# A minibinder against ribosomal RNA small subunit methyltransferase I

The surface covered on this Deinococci methyltransferase combined an exposed strand edge, a nonpolar patch formed largely by helices and proline-rich loops, and a polar rim bearing an arginine.

Target sequence: MRKLVLVPTPIGHLADVTLRALEVLKEAEVVACEDTRRTAKLLRHYGIATPLVRVDQHTLDRAERLLEEHAYVAYASDAGTPGISDPGAELVARALARGFRVEVLPGPTAFVPALVASGLPTARFVFEGFLPTGRARRPRLEALRREARTVVLYEAPHRLERTLSDLLAIYGPDHPVALARELSKKHEEIWRGRLEEALARFRKPRGEFVIVLGPRELPEDRPDAAALAAELAAEGLGGRALAEALEARSVPRNEARKWAYRKEKA

Starting binder, 74 residues: GSDADDDDDIEILDLTRDGDTTTVTIRNAGEEAVAVLVELRDADDRLLAATPVFMFPGVIATIRSEDILELFRQ

Folding the sequences together gives this model.
Amino acid sequence: MRKLVLVPTPIGHLADVTLRALEVLKEAEVVACEDTRRTAKLLRHYGIATPLVRVDQHTLDRAERLLEEHAYVAYASDAGTPGISDPGAELVARALARGFRVEVLPGPTAFVPALVASGLPTARFVFEGFLPTGRARRPRLEALRREARTVVLYEAPHRLERTLSDLLAIYGPDHPVALARELSKKHEEIWRGRLEEALARFRKPRGEFVIVLGPRELPEDRPDAAALAAELAAEGLGGRALAEALEARSVPRNEARKWAYRKEKA
Amino acid sequence: GSDADDDDDIEILDLTRDGDTTTVTIRNAGEEAVAVLVELRDADDRLLAATPVFMFPGVIATIRSEDILELFRQ
């Protein structure tokens, strides 16, 4: 069977690579990656001779040829920035369309220890990775205003102060936050506090950081179901149609059904 | 409209135990990329270790208990 295997590679120390990652990198017919210099360093360190081919946003046609010519392709991905790599997502889509089995290996990440140790709720969370630079940054930051779940970010030391300042403007000074320094296995204590305190404390930090933002209640997480139901009923909706319309406007299902069917009961 | 369902887009394809090794195979059957936190727990449901797996739509991950332990020790 033809397969594409996504191999998360370490952000920090080369020793963080997994045994399965090394096996795949050795056994694949070719290794594709966006950053050939970093990936070549990894392959040389472990004595892996597998051919390495650069694939980025400008060379996706090269990815197509690799999938045509090979039955076993590895893609070395950046474990620290899942979801930012357009070449990785595009390569996956193209491989699936060609009938490849696409597999992903577990790989090193810094954020799980930080998330677990943060003391913040972890049942549901959003991993944002590194925030964009340039034009995409402001829309992504503004989207956080509507995010109620715990949010996990990575940040570089030279951008941390700016990012904390931006987050403070979005979340407010008293919002709970945790920061863990370093994305490798260096032993750093996790710091916990409020956003205002974080901004004061981390002005000129060194090392990469994991930022864990606690969850929050959003201003309109419960619409006024009675008012909406009255408006929709005045438009002629009842029963199932009313319930569905209320749910489409963010009324919880059991509450929507309560308003939709109350006249049949009472 | 339905209020379903954390994790209903993650499909368990296989779950096996062979001695001390547990292996799970999962697929992202949804249309969005997700980070899946795969947890290793003991018989008393205590969390021993965990690792995230980033899964684009249509992607399969085979996770062994050794993988989780290897990554946790890092």

The binder paired its fifth strand with the target's edge, set Phe54 and Phe56 against the patch, and laid its helix beside target Arg20. All structures and binding outcomes here were computed, and none was measured. Each mutant was compared with the parent, the best design up to that point. Residues belong to the binder unless assigned to the target.

## Methionine in place of Ile60, asparagine in place of Gln74

Ile60 touched target Arg101 and made backbone hydrogen bonds with target Val102 and Val104; Gln74 hydrogen-bonded to the backbone of target Asp16. Predicted binding was greatly reduced, and no reliable complex emerged. Methionine may have supported the strand less well, or asparagine may have been too short.

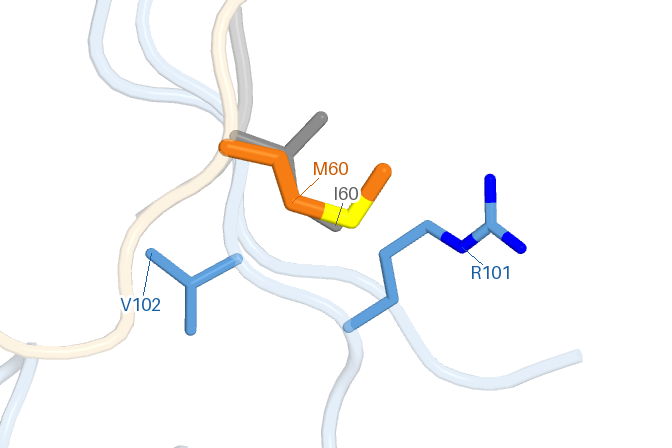
Methionine (orange) in place of Ile60 (gray), with target Arg101 and Val102 (blue). These views use one predicted model apiece and draw its polar contacts as dashes; the text follows the consensus of the predictions, so the two can differ.

## Proline in place of Gly1, phenylalanine in place of Leu71

Gly1 had no lasting contact, while Leu71 nestled against target Thr18, Pro106, Gly107 and Pro108. The mutant was inferior by the score. The binder shifted and the ring kept only the last two contacts, suggesting a poorer fit.

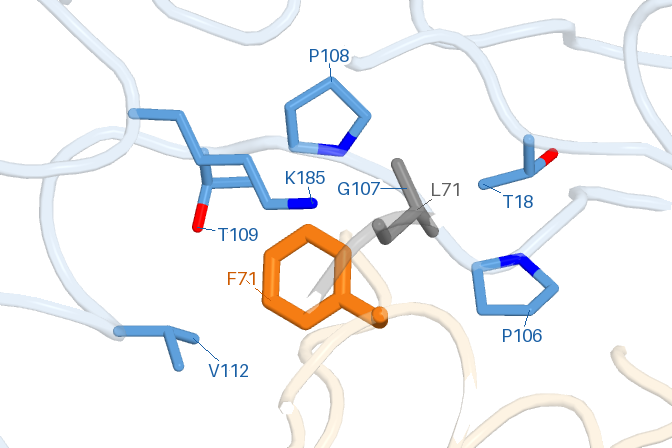
Phenylalanine in place of Leu71, with target Thr18, Pro106, Gly107 and Pro108.

## Glutamine in place of Glu39, tryptophan in place of Phe72

Neither original residue touched the target consistently. Predicted binding was improved, and this mutant became the parent. Trp72 reached target Val112 and Val116, Gln39 grazed target Thr122, and Leu37 gained a backbone hydrogen bond with target Ala123. The larger ring plausibly covered more nonpolar surface, though neither mutation was tested alone.

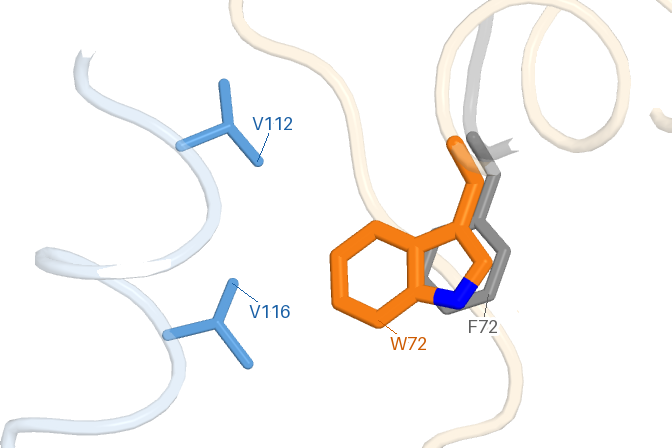
Tryptophan in place of Phe72, with target Val112 and Val116.

## Leucine in place of Val53, isoleucine in place of Ala61

Both original residues lightly touched target Val104, and Val53 also brushed target Pro106. The predicted effect was strongly negative, with no dependable placement of the binder. These strand positions perhaps lacked room for larger side chains.

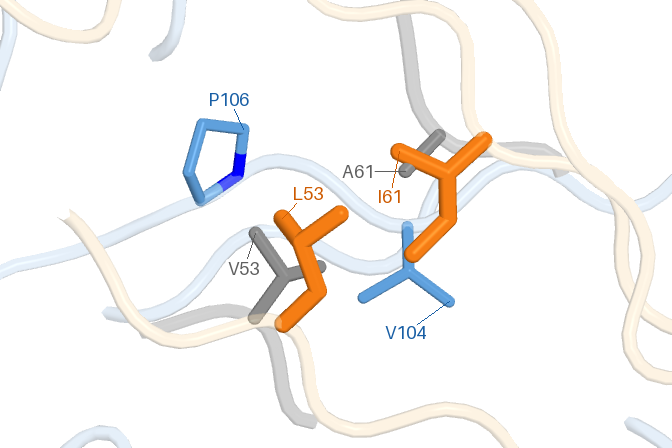
Leucine in place of Val53 and isoleucine in place of Ala61, with target Val104 and Pro106.

## Methionine in place of Phe56, lysine in place of Asp67

Phe56 lay against target Leu6, Gly88, Ala89 and Val92; Asp67 formed a salt bridge with target Arg20. The pair was predicted to diminish binding sharply. No trustworthy complex formed. Lysine would be expected to repel the arginine, although the ring was lost too.

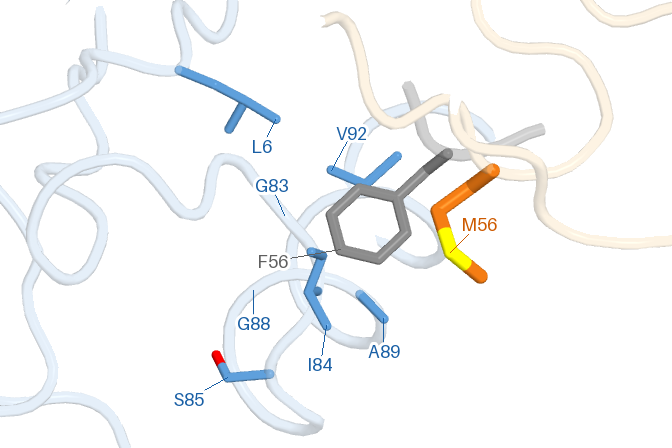
Methionine in place of Phe56, with target Leu6, Gly88, Ala89 and Val92.

## Valine in place of Phe54, phenylalanine in place of Gly58

Phe54 met target Pro82, Phe111 and Phe127, while Gly58 skimmed target Leu96 and Val102. This mutant was far inferior by the score. In a shifted complex, valine retained only target Pro82 and Phe58 found little contact. Breaking up the aromatic cluster probably contributed.

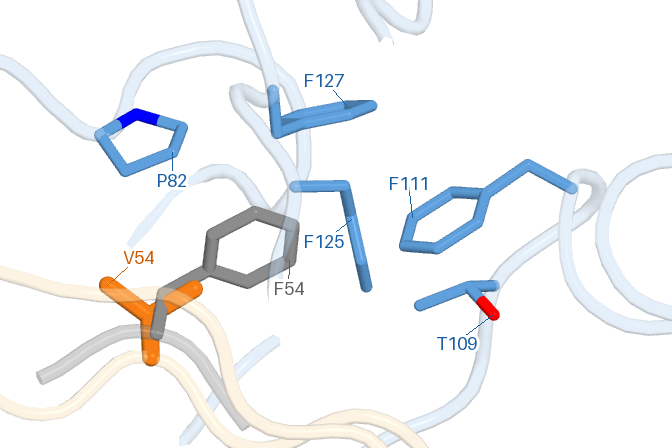
Valine in place of Phe54, with target Pro82, Phe111 and Phe127.

## Serine in place of Phe56, valine in place of Ile63

Phe56 occupied the patch around target Val92, and Ile63 rested on target Pro106. Predicted binding was much reduced. The binder found no convincing position, possibly because both mutations removed nonpolar surface.

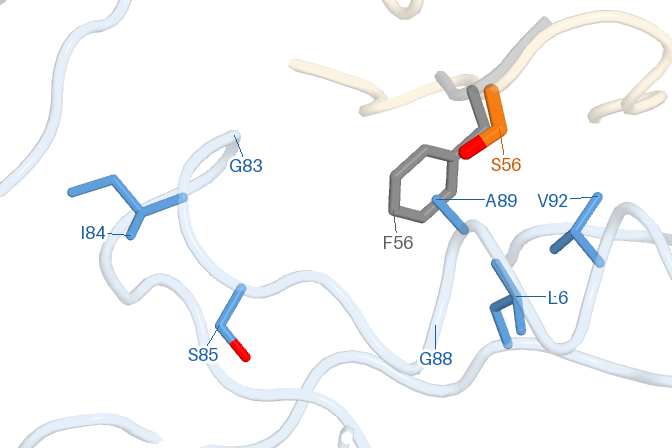
Serine in place of Phe56, with target Leu6, Ala89 and Val92.

## Glycine in place of Phe56, asparagine in place of Arg64

Phe56 covered the same patch, while Arg64 sat near the like charge of target Arg20. The predicted effect was markedly negative. Glycine only brushed target Gly83 and Ile84, and Asn64 had no stable partner. Losing the ring apparently outweighed any relief of repulsion.

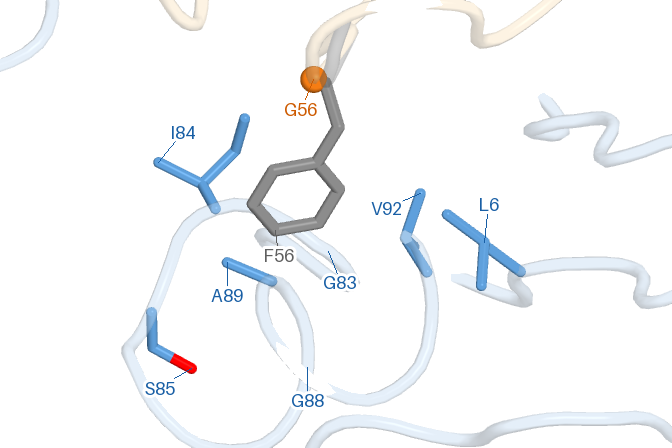
Glycine in place of Phe56, with target Gly83, Ile84 and Val92.

## Glutamate in place of Leu37, phenylalanine in place of Leu71

Besides its backbone bond, Leu37 touched target Thr122 and Phe125; Leu71 lay along the target's Pro106 loop. The mutant was far inferior by the score, its placement uncertain. Phe71 had accompanied a smaller loss earlier, so charge beside the target's aromatic surface may have added harm.

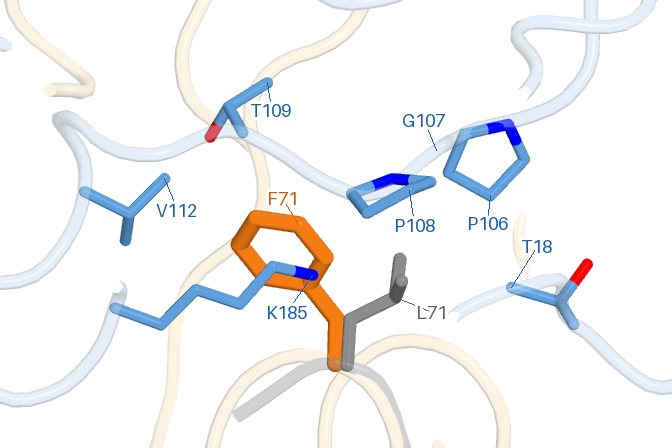
Phenylalanine in place of Leu71, overlaid on the parent's pose, with target Thr18 and Pro106.

## Glutamate in place of Asp67, leucine in place of Trp72

From the helix, Asp67 paired with target Arg20 and Trp72 covered target Val112 and Val116. Predicted binding was reduced. Glutamate preserved the salt bridge, whereas leucine lost both valines, making its shorter reach the likelier cause.

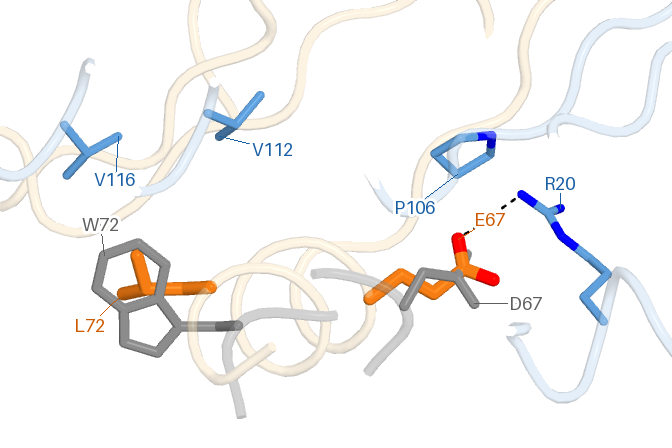
Glutamate in place of Asp67 and leucine in place of Trp72, with target Arg20, Val112 and Val116.

## Tryptophan in place of Glu32, tyrosine in place of Gln74

Glu32 formed a salt bridge with target Arg149, and Gln74 bonded to target Asp16. These loop mutations were predicted to diminish binding. The binder moved and both polar links disappeared; the rings evidently offered little in exchange.

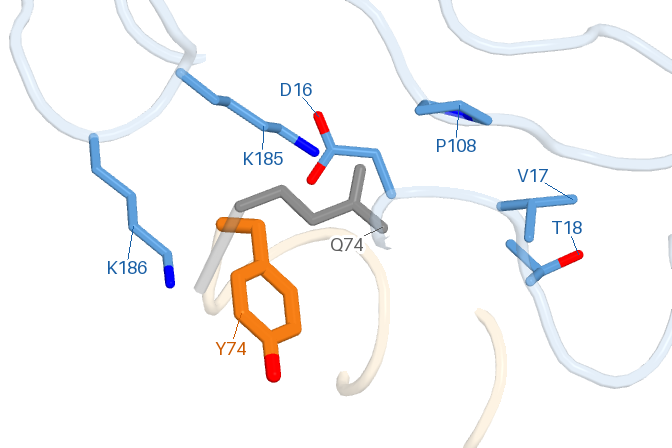
Tyrosine in place of Gln74, with target Asp16, Val17 and Thr18.

## Methionine in place of Phe56, glutamate in place of Arg64

Phe56 sat on the nonpolar patch, Arg64 beside target Arg20. Predicted binding was essentially unchanged, and the parent was kept. Methionine touched target Gly83, Ala89 and Val92, while glutamate scarcely reached the arginine. Either methionine sufficed or reduced repulsion offset its cost; Lys67 now looked more suspect in the earlier Met56 mutant.

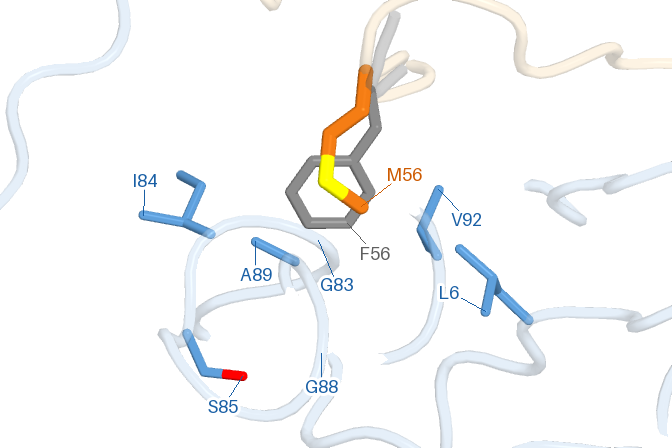
Methionine in place of Phe56, with target Gly83, Ala89 and Val92.

## Glutamine in place of Asp6, phenylalanine in place of Val59

Asp6 had no regular partner; Val59 lined target Val102, Glu103 and Val104. The predicted effect was strongly negative. Phe59 reached target Leu6, Ile84 and Val92, while Phe56 lost target Leu6, Gly88 and Ala89. The two rings seemingly competed for one site.

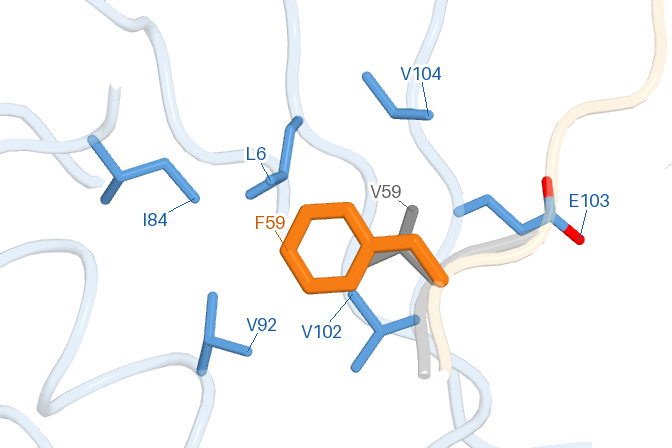
Phenylalanine in place of Val59, with target Leu6, Ile84, Val92 and Val104.

## Serine in place of Asp5, alanine in place of Pro52

Asp5 made no persistent contact, whereas Pro52, in the fourth strand, touched target Thr109, Phe111, Val112 and Phe125. The mutant was superior by the score and became the parent. Alanine kept only target Phe111, the binder shifted, and Trp72 exchanged target Val112 for target Pro113. These contacts did not explain the gain; alanine may have suited the strand better, but its effect was not isolated.

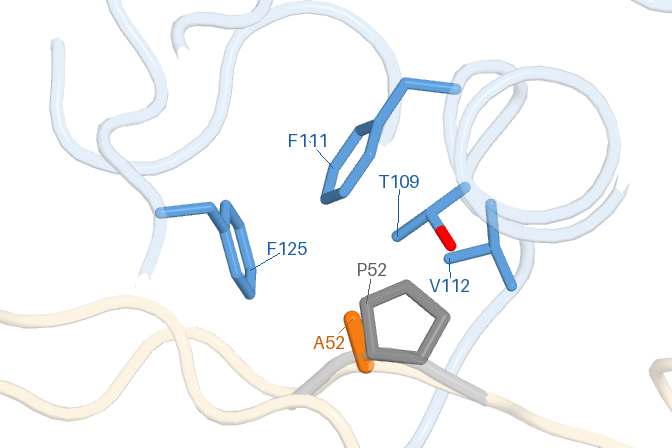
Alanine in place of Pro52, with target Thr109, Phe111, Val112 and Phe125.

## Tryptophan in place of Leu37, methionine in place of Ala61

Leu37 now contacted target Val112 and Phe125, and Ala61 grazed target Val104. Predicted binding was greatly reduced. Trp37 added target Leu115 and Met61 pressed on target Val104 and Pro106, but Leu47 and Trp72 each lost a partner. The extra bulk may have pried neighboring surfaces apart.

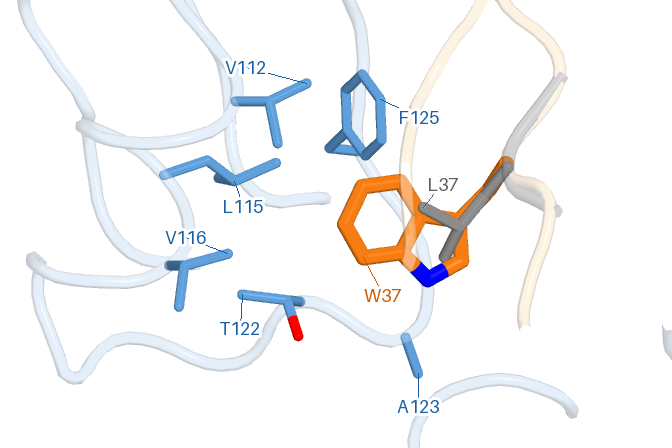
Tryptophan in place of Leu37, the parent overlaid on the mutant's pose, with target Val112, Leu115 and Phe125.

## Serine in place of Asp3, glutamate in place of Asp67

Asp3 lacked a lasting contact; Asp67 engaged target Arg20 and Pro106. The predicted effect was neutral, so the parent stayed. Glutamate kept both interactions, suggesting that charge mattered more than length.

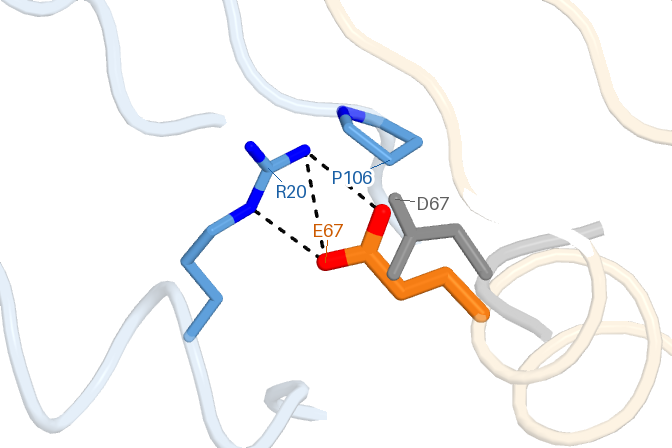
Glutamate in place of Asp67, with target Arg20 and Pro106.

## Valine in place of Ala52, asparagine in place of Asp67

Ala52 touched target Phe111, and Asp67 held its salt bridge. By the score, the mutant was inferior. Valine added target Val112, but target Arg20 lost both the bridge and its hydrogen bond to the Thr62 backbone, a plausible source of the decline.

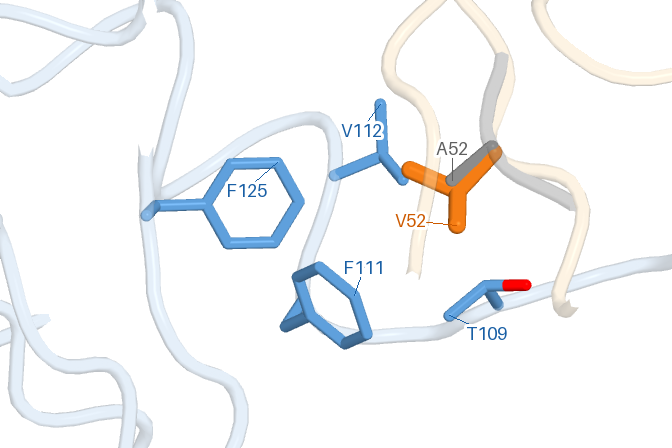
Valine in place of Ala52, with target Phe111 and Val112.

## Leucine in place of Phe56, threonine in place of Leu71

Phe56 covered the patch around target Val92, and Leu71 spanned target Thr18 and the Pro106 loop. Predicted binding was about unchanged, and neither mutation was kept. Leu56 met target Ile84, Ala89 and Val92, while Thr71 retained only target Gly107. Trp72 regained target Val112, perhaps compensating.

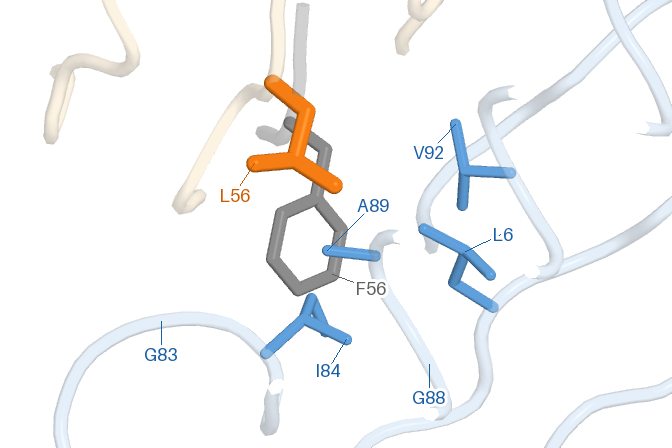
Leucine in place of Phe56, with target Ile84, Ala89 and Val92.

## The resulting design and the target's preferences

The best design carried serine in place of Asp5, glutamine in place of Glu39, alanine in place of Pro52 and tryptophan in place of Phe72. It was far superior to the start by the score, with a confidently modelled interface.

Final sequence: GSDASDDDDIEILDLTRDGDTTTVTIRNAGEEAVAVLVQLRDADDRLLAATAVFMFPGVIATIRSEDILELWRQ

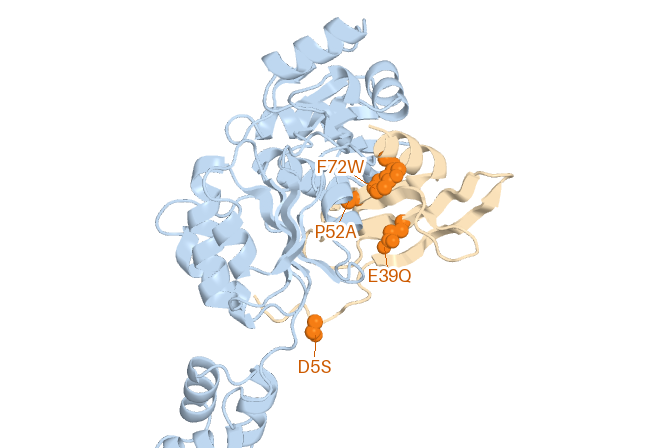
The final complex, with the target pale blue, the binder pale orange and the mutated side chains as orange spheres.

The predictions favored backbone pairing at Ile60, surrounded by nonpolar packing: phenylalanine at 54, leucine at 37 and tryptophan at 72. Position 56 suited a sizeable hydrophobic residue, with methionine and leucine tolerated in some pairings. At the rim, they favored either acid at 67 facing target Arg20, and glutamine at 74.

They disfavored extra bulk at strand positions 37, 53, 59 and 61, phenylalanine at 71, very small residues at 56, and loss of the negative charge at 67. Because the mutations came in pairs, each preference remained an inference.